The target is a HEAT repeat protein from Nocardiopsaceae.

Target sequence: MRYEEPERFEREDLARAQMSGDAGEVCSVLIGLVFHDGDWKWLQDTCLGLMDHDAGEVRTCAVTGMGHIARMYGNIEKDVVTHALERMRMDSKTAGAAENALEDIHIFSS

Starting nanobody, numbered sequentially along the chain: QVQLQESGGGLVQPGGSLRLSCAASGTIIGESGLGWYRQAPGKERELVASITINGRTRYAESVEGRFTISRDNVKNTLYLQMNSLKPEDTAMYYCRDLRYDSWGQGTQVTVSS

Backbone model:
Amino acid sequence: MRYEEPERFEREDLARAQMSGDAGEVCSVLIGLVFHDGDWKWLQDTCLGLMDHDAGEVRTCAVTGMGHIARMYGNIEKDVVTHALERMRMDSKTAGAAENALEDIHIFSS
Amino acid sequence: QVQLQESGGGLVQPGGSLRLSCAASGTIIGESGLGWYRQAPGKERELVASITINGRTRYAESVEGRFTISRDNVKNTLYLQMNSLKPEDTAMYYCRDLRYDSWGQGTQVTVSS
Repeated sequence: MRYEEPERFEREDLARAQMSGDAGEVCSVLIGLVFHDGDWKWLQDTCLGLMDHDAGEVRTCAVTGMGHIARMYGNIEKDVVTHALERMRMDSKTAGAAENALEDIHIFSS
Repeated sequence: QVQLQESGGGLVQPGGSLRLSCAASGTIIGESGLGWYRQAPGKERELVASITINGRTRYAESVEGRFTISRDNVKNTLYLQMNSLKPEDTAMYYCRDLRYDSWGQGTQVTVSS
């Protein structure tokens, strides 16, 4: 019996997933990148862009990813990100995730 | 699967020191954000200290200057050095892997005169 590490994705994988239109694939790749890419600024900007995605599932995972960035790096552009997350609280599909992400930012980022 | 095991708790007098350890398996601690939390009787679990992938540390205001979080990537172990302990520091202490949201079982720290 073996334990497997989460799949490591490259940024090109996200671009391909977005072109495919498969919301589940976009989310899997995005979260994998949040865990493994290492560039908090690029990750933040990528999540911000995906918060405007047509699919609620993608918007929700982008919001969740923002909280993880705060947990893992402690860096985020607080004013920009908080403004975006407050907007996402107005969307019933993302409101719960947005509240969780705002709490993560409060606790883990400066 | 991530497994975390705390140790190093015990009974200590006010002003004393303890060093907590959190041995990890199933994760590489150098590749995750990590935290120490504590829970006193009748209170909610609170973050005491955290360390990011890049080594940036943060502390609760109540422990800043007295506690130091660190890690040893060779031993895959997270530490909390606790100095100048006060009765208010009495709690069960837990380590947490923030990437996988995994918790240890806890180690008791008791500070009494």

All structures and outcomes here were computed, and no affinity was measured.

## Trial 1: positions 26, 58 and 96

Leucine in place of Gly26, asparagine in place of Arg58 and glutamine in place of Arg96 decreased the binder's predicted affinity. No reliable pose emerged, so the starting design remained the incumbent. Arg58 had lain against target Phe108, Ser109 and Ser110, hydrogen-bonding to the Ser109 backbone, and asparagine may have been too short to do likewise. Gly26 had made no steady contact, and removing Arg96's positive charge near target Arg71 did not rescue the combination.

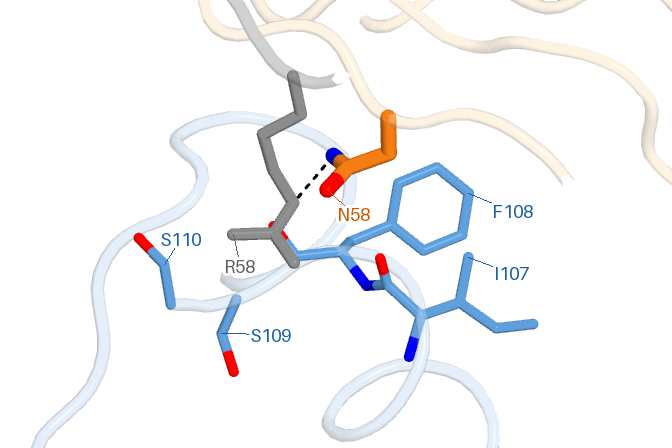
Asparagine in place of Arg58 near target Phe108 to Ser110, with the old side chain gray, the new orange and the target blue. These views use one predicted model apiece and draw its polar contacts as dashes; the text counts only contacts that most of the models share.

## Trial 2: positions 58 and 99

With lysine in place of Arg58 and isoleucine in place of Arg99, the binder was expected to bind worse, and its placement became uncertain. Arg99 had rested on target Phe35 and Met72. Lysine preserved the charge at 58, whereas isoleucine sacrificed both charge and reach at 99, making it the likelier cause.

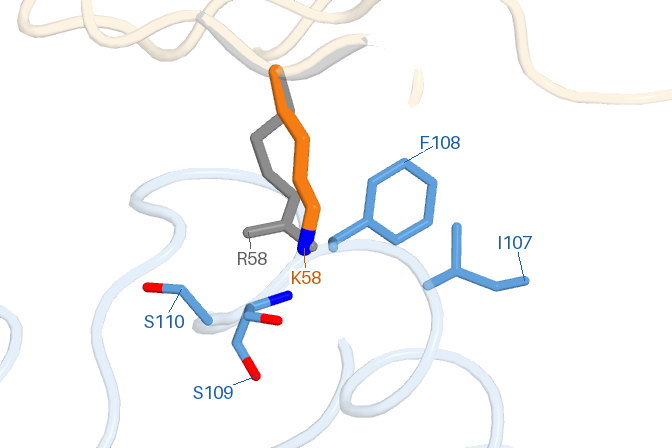
Lysine in place of Arg58, overlaid on the earlier pose beside target Ile107 to Ser110.

## Trial 3: positions 56 and 99

Modelling leucine in place of Arg56 and phenylalanine in place of Arg99 suggested poorer binding, without a dependable pose. Arg56 had only grazed target Tyr73 and Asn75. Although an aromatic ring might seem suited to target Phe35 and Met72, the pair removed two flexible, positive side chains facing an acidic protein.

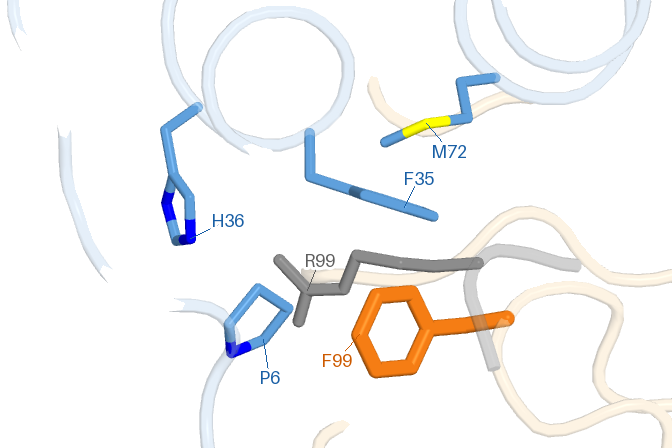
Phenylalanine in place of Arg99, near target Phe35 and Met72.

## Trial 4: positions 54, 58 and 99

When proline was introduced in place of Asn54, and lysine in place of both Arg58 and Arg99, predicted binding improved. Pro54 settled against target Tyr73, which asparagine had scarcely reached. Lys58 hydrogen-bonded to the backbone of target His106, Ile107 and Ser109, plausibly because its ammonium group suited the carbonyls exposed at a helix end. Lys99 retained the contacts with target Phe35 and Met72. No mutation could be credited alone, and all three entered the new incumbent.

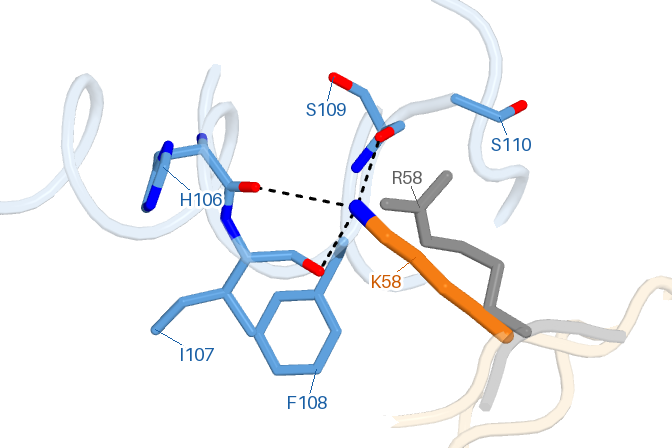
Lysine in place of Arg58, beside target His106 to Ser110.

## Trial 5: positions 32 and 98

The variant with threonine in place of Ser32 and phenylalanine in place of Leu98 was predicted to bind far more weakly than the incumbent. Ser32 had only brushed target Met72, but Leu98 had nestled against target Arg71 and Phe108, with a backbone hydrogen bond to Arg71. A larger ring may have crowded that site, as no convincing complex formed.

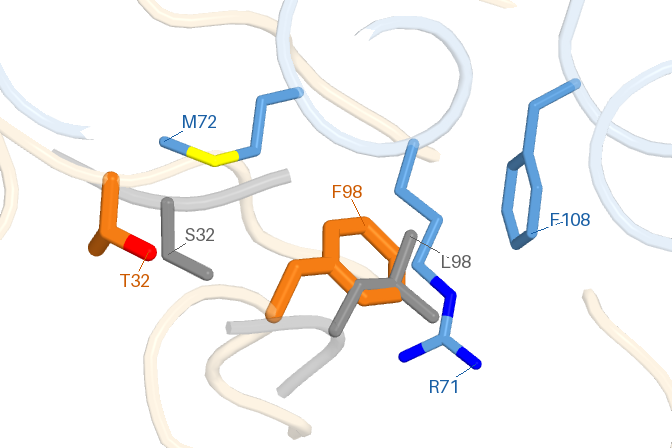
Phenylalanine in place of Leu98 and threonine in place of Ser32, with target Arg71, Met72 and Phe108.

## Trial 6: position 52

Valine in place of Thr52 appeared highly unfavorable to predicted binding and left the pose unresolved. Thr52 had sat against target Met72 and Tyr73. Valine has nearly the same shape but lacks the hydroxyl, so that polar group probably mattered, although the contacts did not show how.

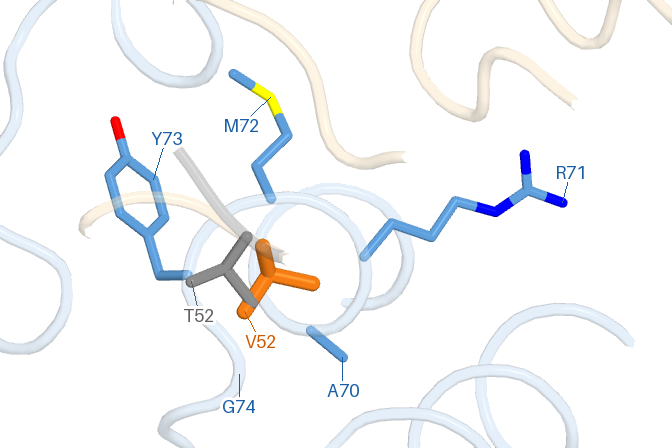
Valine in place of Thr52, beside target Ala70 to Gly74.

## Trial 7: positions 33 and 99

Phenylalanine in place of Gly33 and glutamate in place of Lys99 sharply decreased predicted affinity. No trustworthy pose remained. Gly33 had lain just within reach of target Arg71 and Met72, perhaps leaving too little room for a ring, while glutamate reversed the charge beside target Phe35 and Met72. Either could have been responsible.

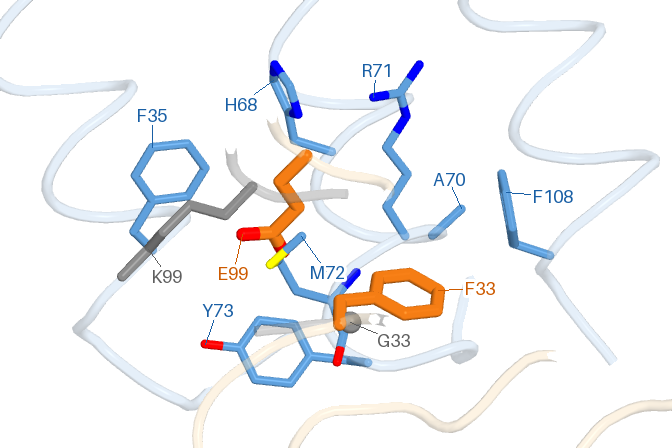
Glutamate in place of Lys99 and phenylalanine in place of Gly33, overlaid on the earlier pose near target Phe35, Arg71 and Met72.

## Trial 8: positions 52 and 56

With serine in place of Thr52 and phenylalanine in place of Arg56, the binder was expected to bind worse. Ser52 hydrogen-bonded to the backbone of target Tyr73 but lost contact with Met72, and Phe56 met target Asn75. Binder Lys99 gained a hydrogen bond to the target's Phe35 backbone, while binder Asp101 lost its salt bridge to target Arg71. The losses apparently outweighed the gains.

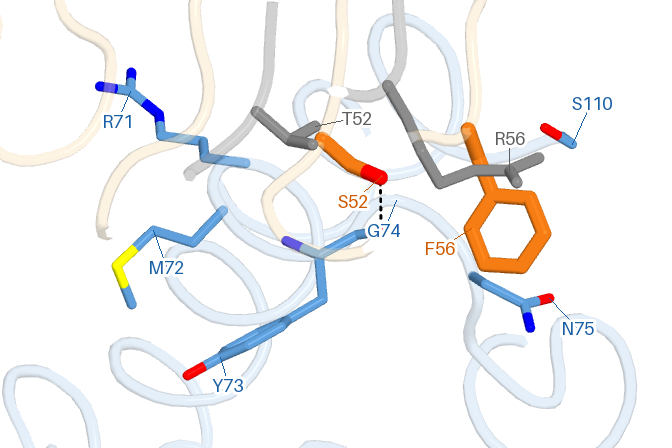
Serine in place of Thr52 and phenylalanine in place of Arg56, near target Met72 to Asn75.

## Trial 9: positions 52 and 53

Modelling serine in place of Thr52 and valine in place of Ile53 suggested poorer binding. Val53 kept isoleucine's backbone hydrogen bond to target Met72 and its contacts with Met72 and Tyr73. Ser52 behaved as before, and despite new contacts with target Phe35 and Asn75, the bridge from binder Asp101 to target Arg71 again broke. The repetition hinted that threonine's methyl group helped seat the binder.

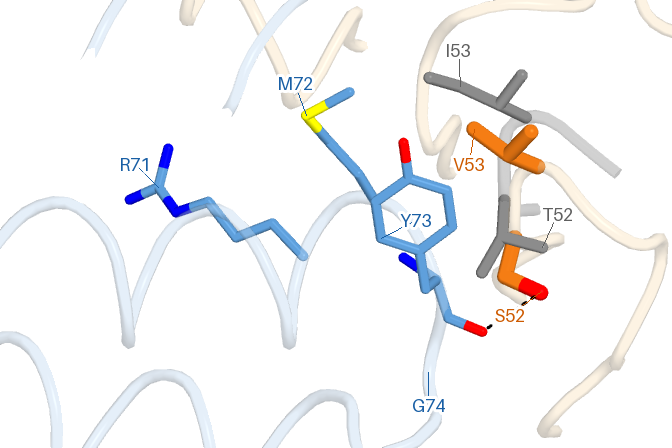
Serine in place of Thr52 and valine in place of Ile53, beside target Met72 and Tyr73.

## Trial 10: positions 56 and 98

When lysine was introduced in place of Arg56 and asparagine in place of Leu98, predicted binding declined steeply, and the binder could not be placed reliably. The first mutation was conservative, at a residue only skimming target Tyr73 and Ser110. The second put a polar amide where leucine had covered target Phe108, probably the greater cost.

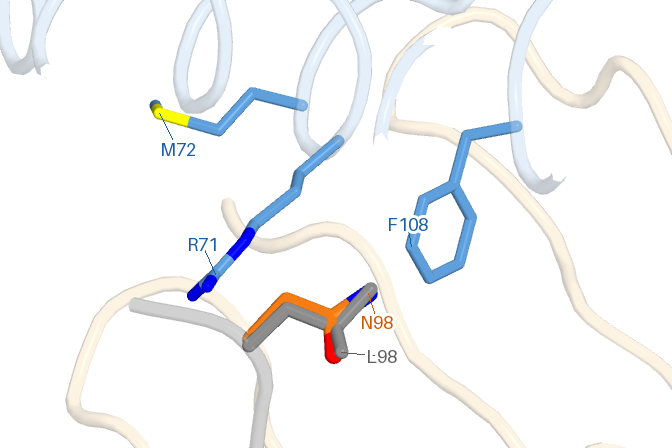
Asparagine in place of Leu98, near target Arg71 and Phe108.

## Trial 11: positions 53, 58 and 99

The variant with phenylalanine in place of Ile53, tyrosine in place of Lys58 and isoleucine in place of Lys99 was predicted to be a much weaker binder, with no settled pose. It added bulk beside target Met72 and Tyr73, removed the amine that bonded to the target backbone, and shortened the residue facing target Phe35. These effects could not be separated.

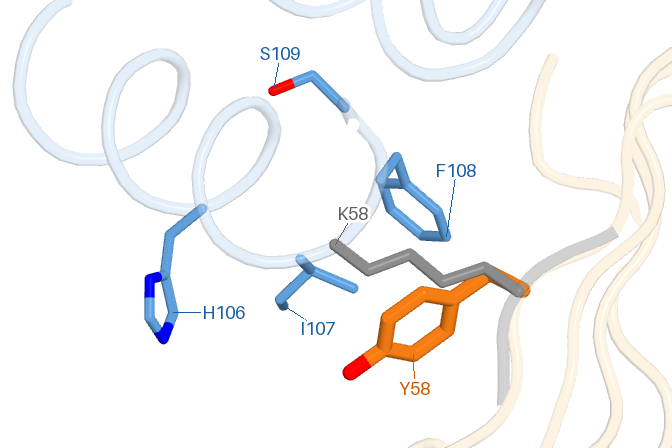
Tyrosine in place of Lys58, overlaid on the earlier pose beside target His106 to Ser109.

## Trial 12: position 33

Alanine in place of Gly33 appeared favorable to predicted binding and was carried forward. Its methyl group rested on target Met72, which glycine had hardly touched. It probably filled a small gap that could not accommodate phenylalanine.

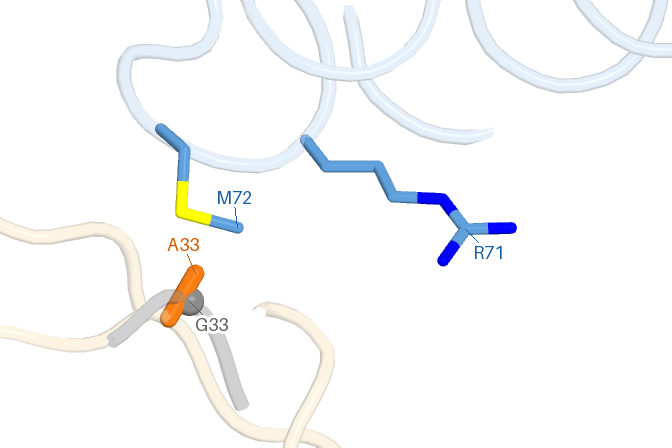
Alanine in place of Gly33, beside target Arg71 and Met72.

## Trial 13: positions 27, 56 and 98

Tyrosine in place of Thr27, glycine in place of Arg56 and aspartate in place of Leu98 greatly decreased predicted affinity and left no credible pose. Thr27 had been marginal, near target Tyr3, but Arg56 had by now gained a hydrogen bond to target Ser110, which glycine could not supply. Aspartate might have paired with target Arg71, yet would have been a poor partner for the Phe108 ring.

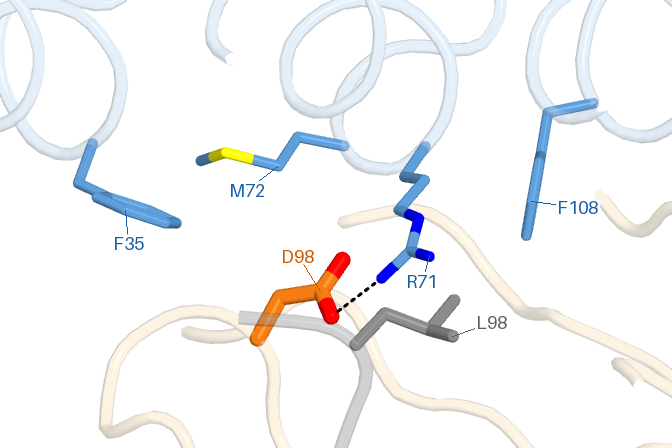
Aspartate in place of Leu98, near target Arg71 and Phe108.

## Trial 14: position 100

With leucine in place of Tyr100, the binder was expected to bind about as well, and the incumbent stood. Tyrosine had hydrogen-bonded to target Glu5 and leaned on Pro6, whereas leucine only grazed them. Those interactions apparently contributed little.

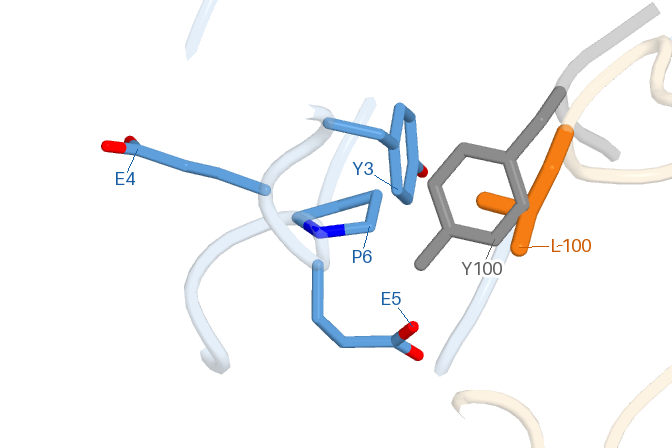
Leucine in place of Tyr100, near target Tyr3 to Pro6.

## Trial 15: position 54

Modelling lysine in place of Pro54 suggested poorer binding. The contact with target Tyr73 disappeared, leaving only a faint touch on target Gly38. Proline's compact ring probably suited the aromatic surface better, and may also have steadied the binder's CDR2 loop.

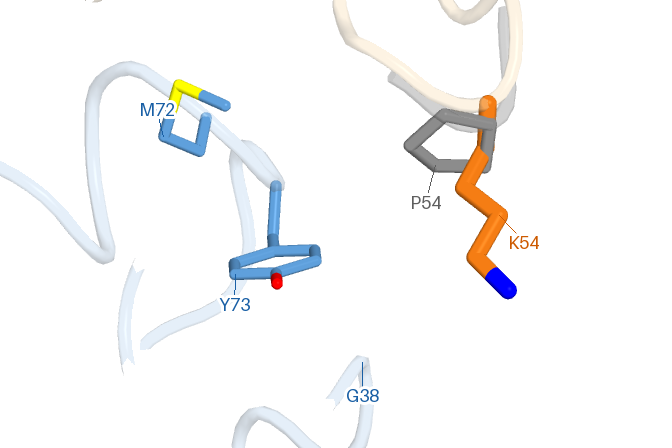
Lysine in place of Pro54, with target Gly38, Met72 and Tyr73.

## Trial 16: positions 56 and 100

When lysine was introduced in place of Arg56 and phenylalanine in place of Tyr100, predicted binding improved, and both were retained. Lys56 kept the hydrogen bond to target Ser110 and added one to the Gly74 backbone. Phe100 exchanged the contacts with target Glu5 and Pro6 for one with Tyr3. Neither mutation was isolated, but the result strengthened the suspicion that Asn98 had caused the decline in trial 10.

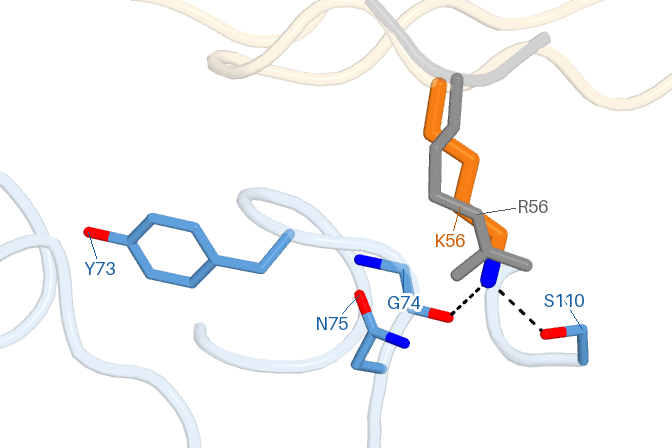
Lysine in place of Arg56, near target Gly74 and Ser110.

## Trial 17: position 52

The variant with valine in place of Thr52 was again predicted to bind far more weakly than the incumbent. Threonine had still rested on target Met72 and Tyr73, and valine gave no dependable pose. Gains elsewhere had evidently not made the hydroxyl dispensable.

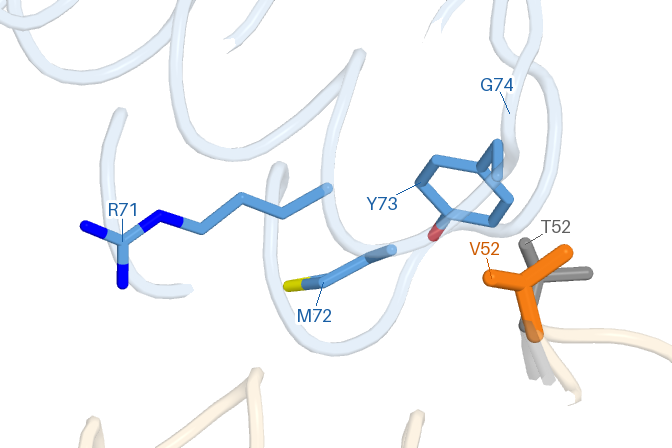
Valine in place of Thr52, beside target Arg71 to Gly74.

## What the predictions favored

The best design came from trial 16 and carried Ala33, Pro54, Lys56, Lys58, Lys99 and Phe100. It was predicted to bind far better than the starting nanobody, with moderate confidence in its interface.

Final sequence: QVQLQESGGGLVQPGGSLRLSCAASGTIIGESALGWYRQAPGKERELVASITIPGKTKYAESVEGRFTISRDNVKNTLYLQMNSLKPEDTAMYYCRDLKFDSWGQGTQVTVSS

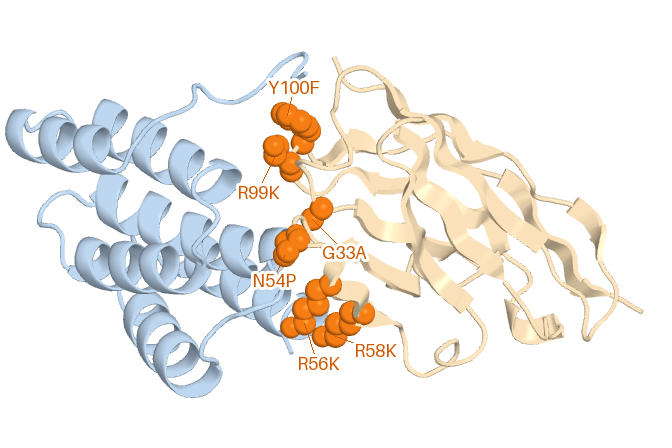
The final complex, with the target pale blue, the binder pale orange and the mutated side chains as orange spheres.

The predictions favored compact side chains around target Met72 and Tyr73: alanine at 33, threonine at 52, isoleucine at 53 and proline at 54. Binder Leu47, Ser50 and Leu98 covered target Phe108, while Asp101 paired with target Arg71. Long, positive side chains suited the surrounding sites, with Lys56 and Lys58 bonding to the target backbone and Lys99 lying across target Phe35 and Met72 to form a salt bridge with Glu5. Position 100 was more tolerant.

The clearest mutations to avoid, tested singly, were valine at 52 and lysine at 54. On the weaker evidence of combined mutations, the predictions also disfavored serine at 52, aromatic bulk at 33, 53 or 98, polar residues at 98, and loss of the positive charge at 56, 58 or 99.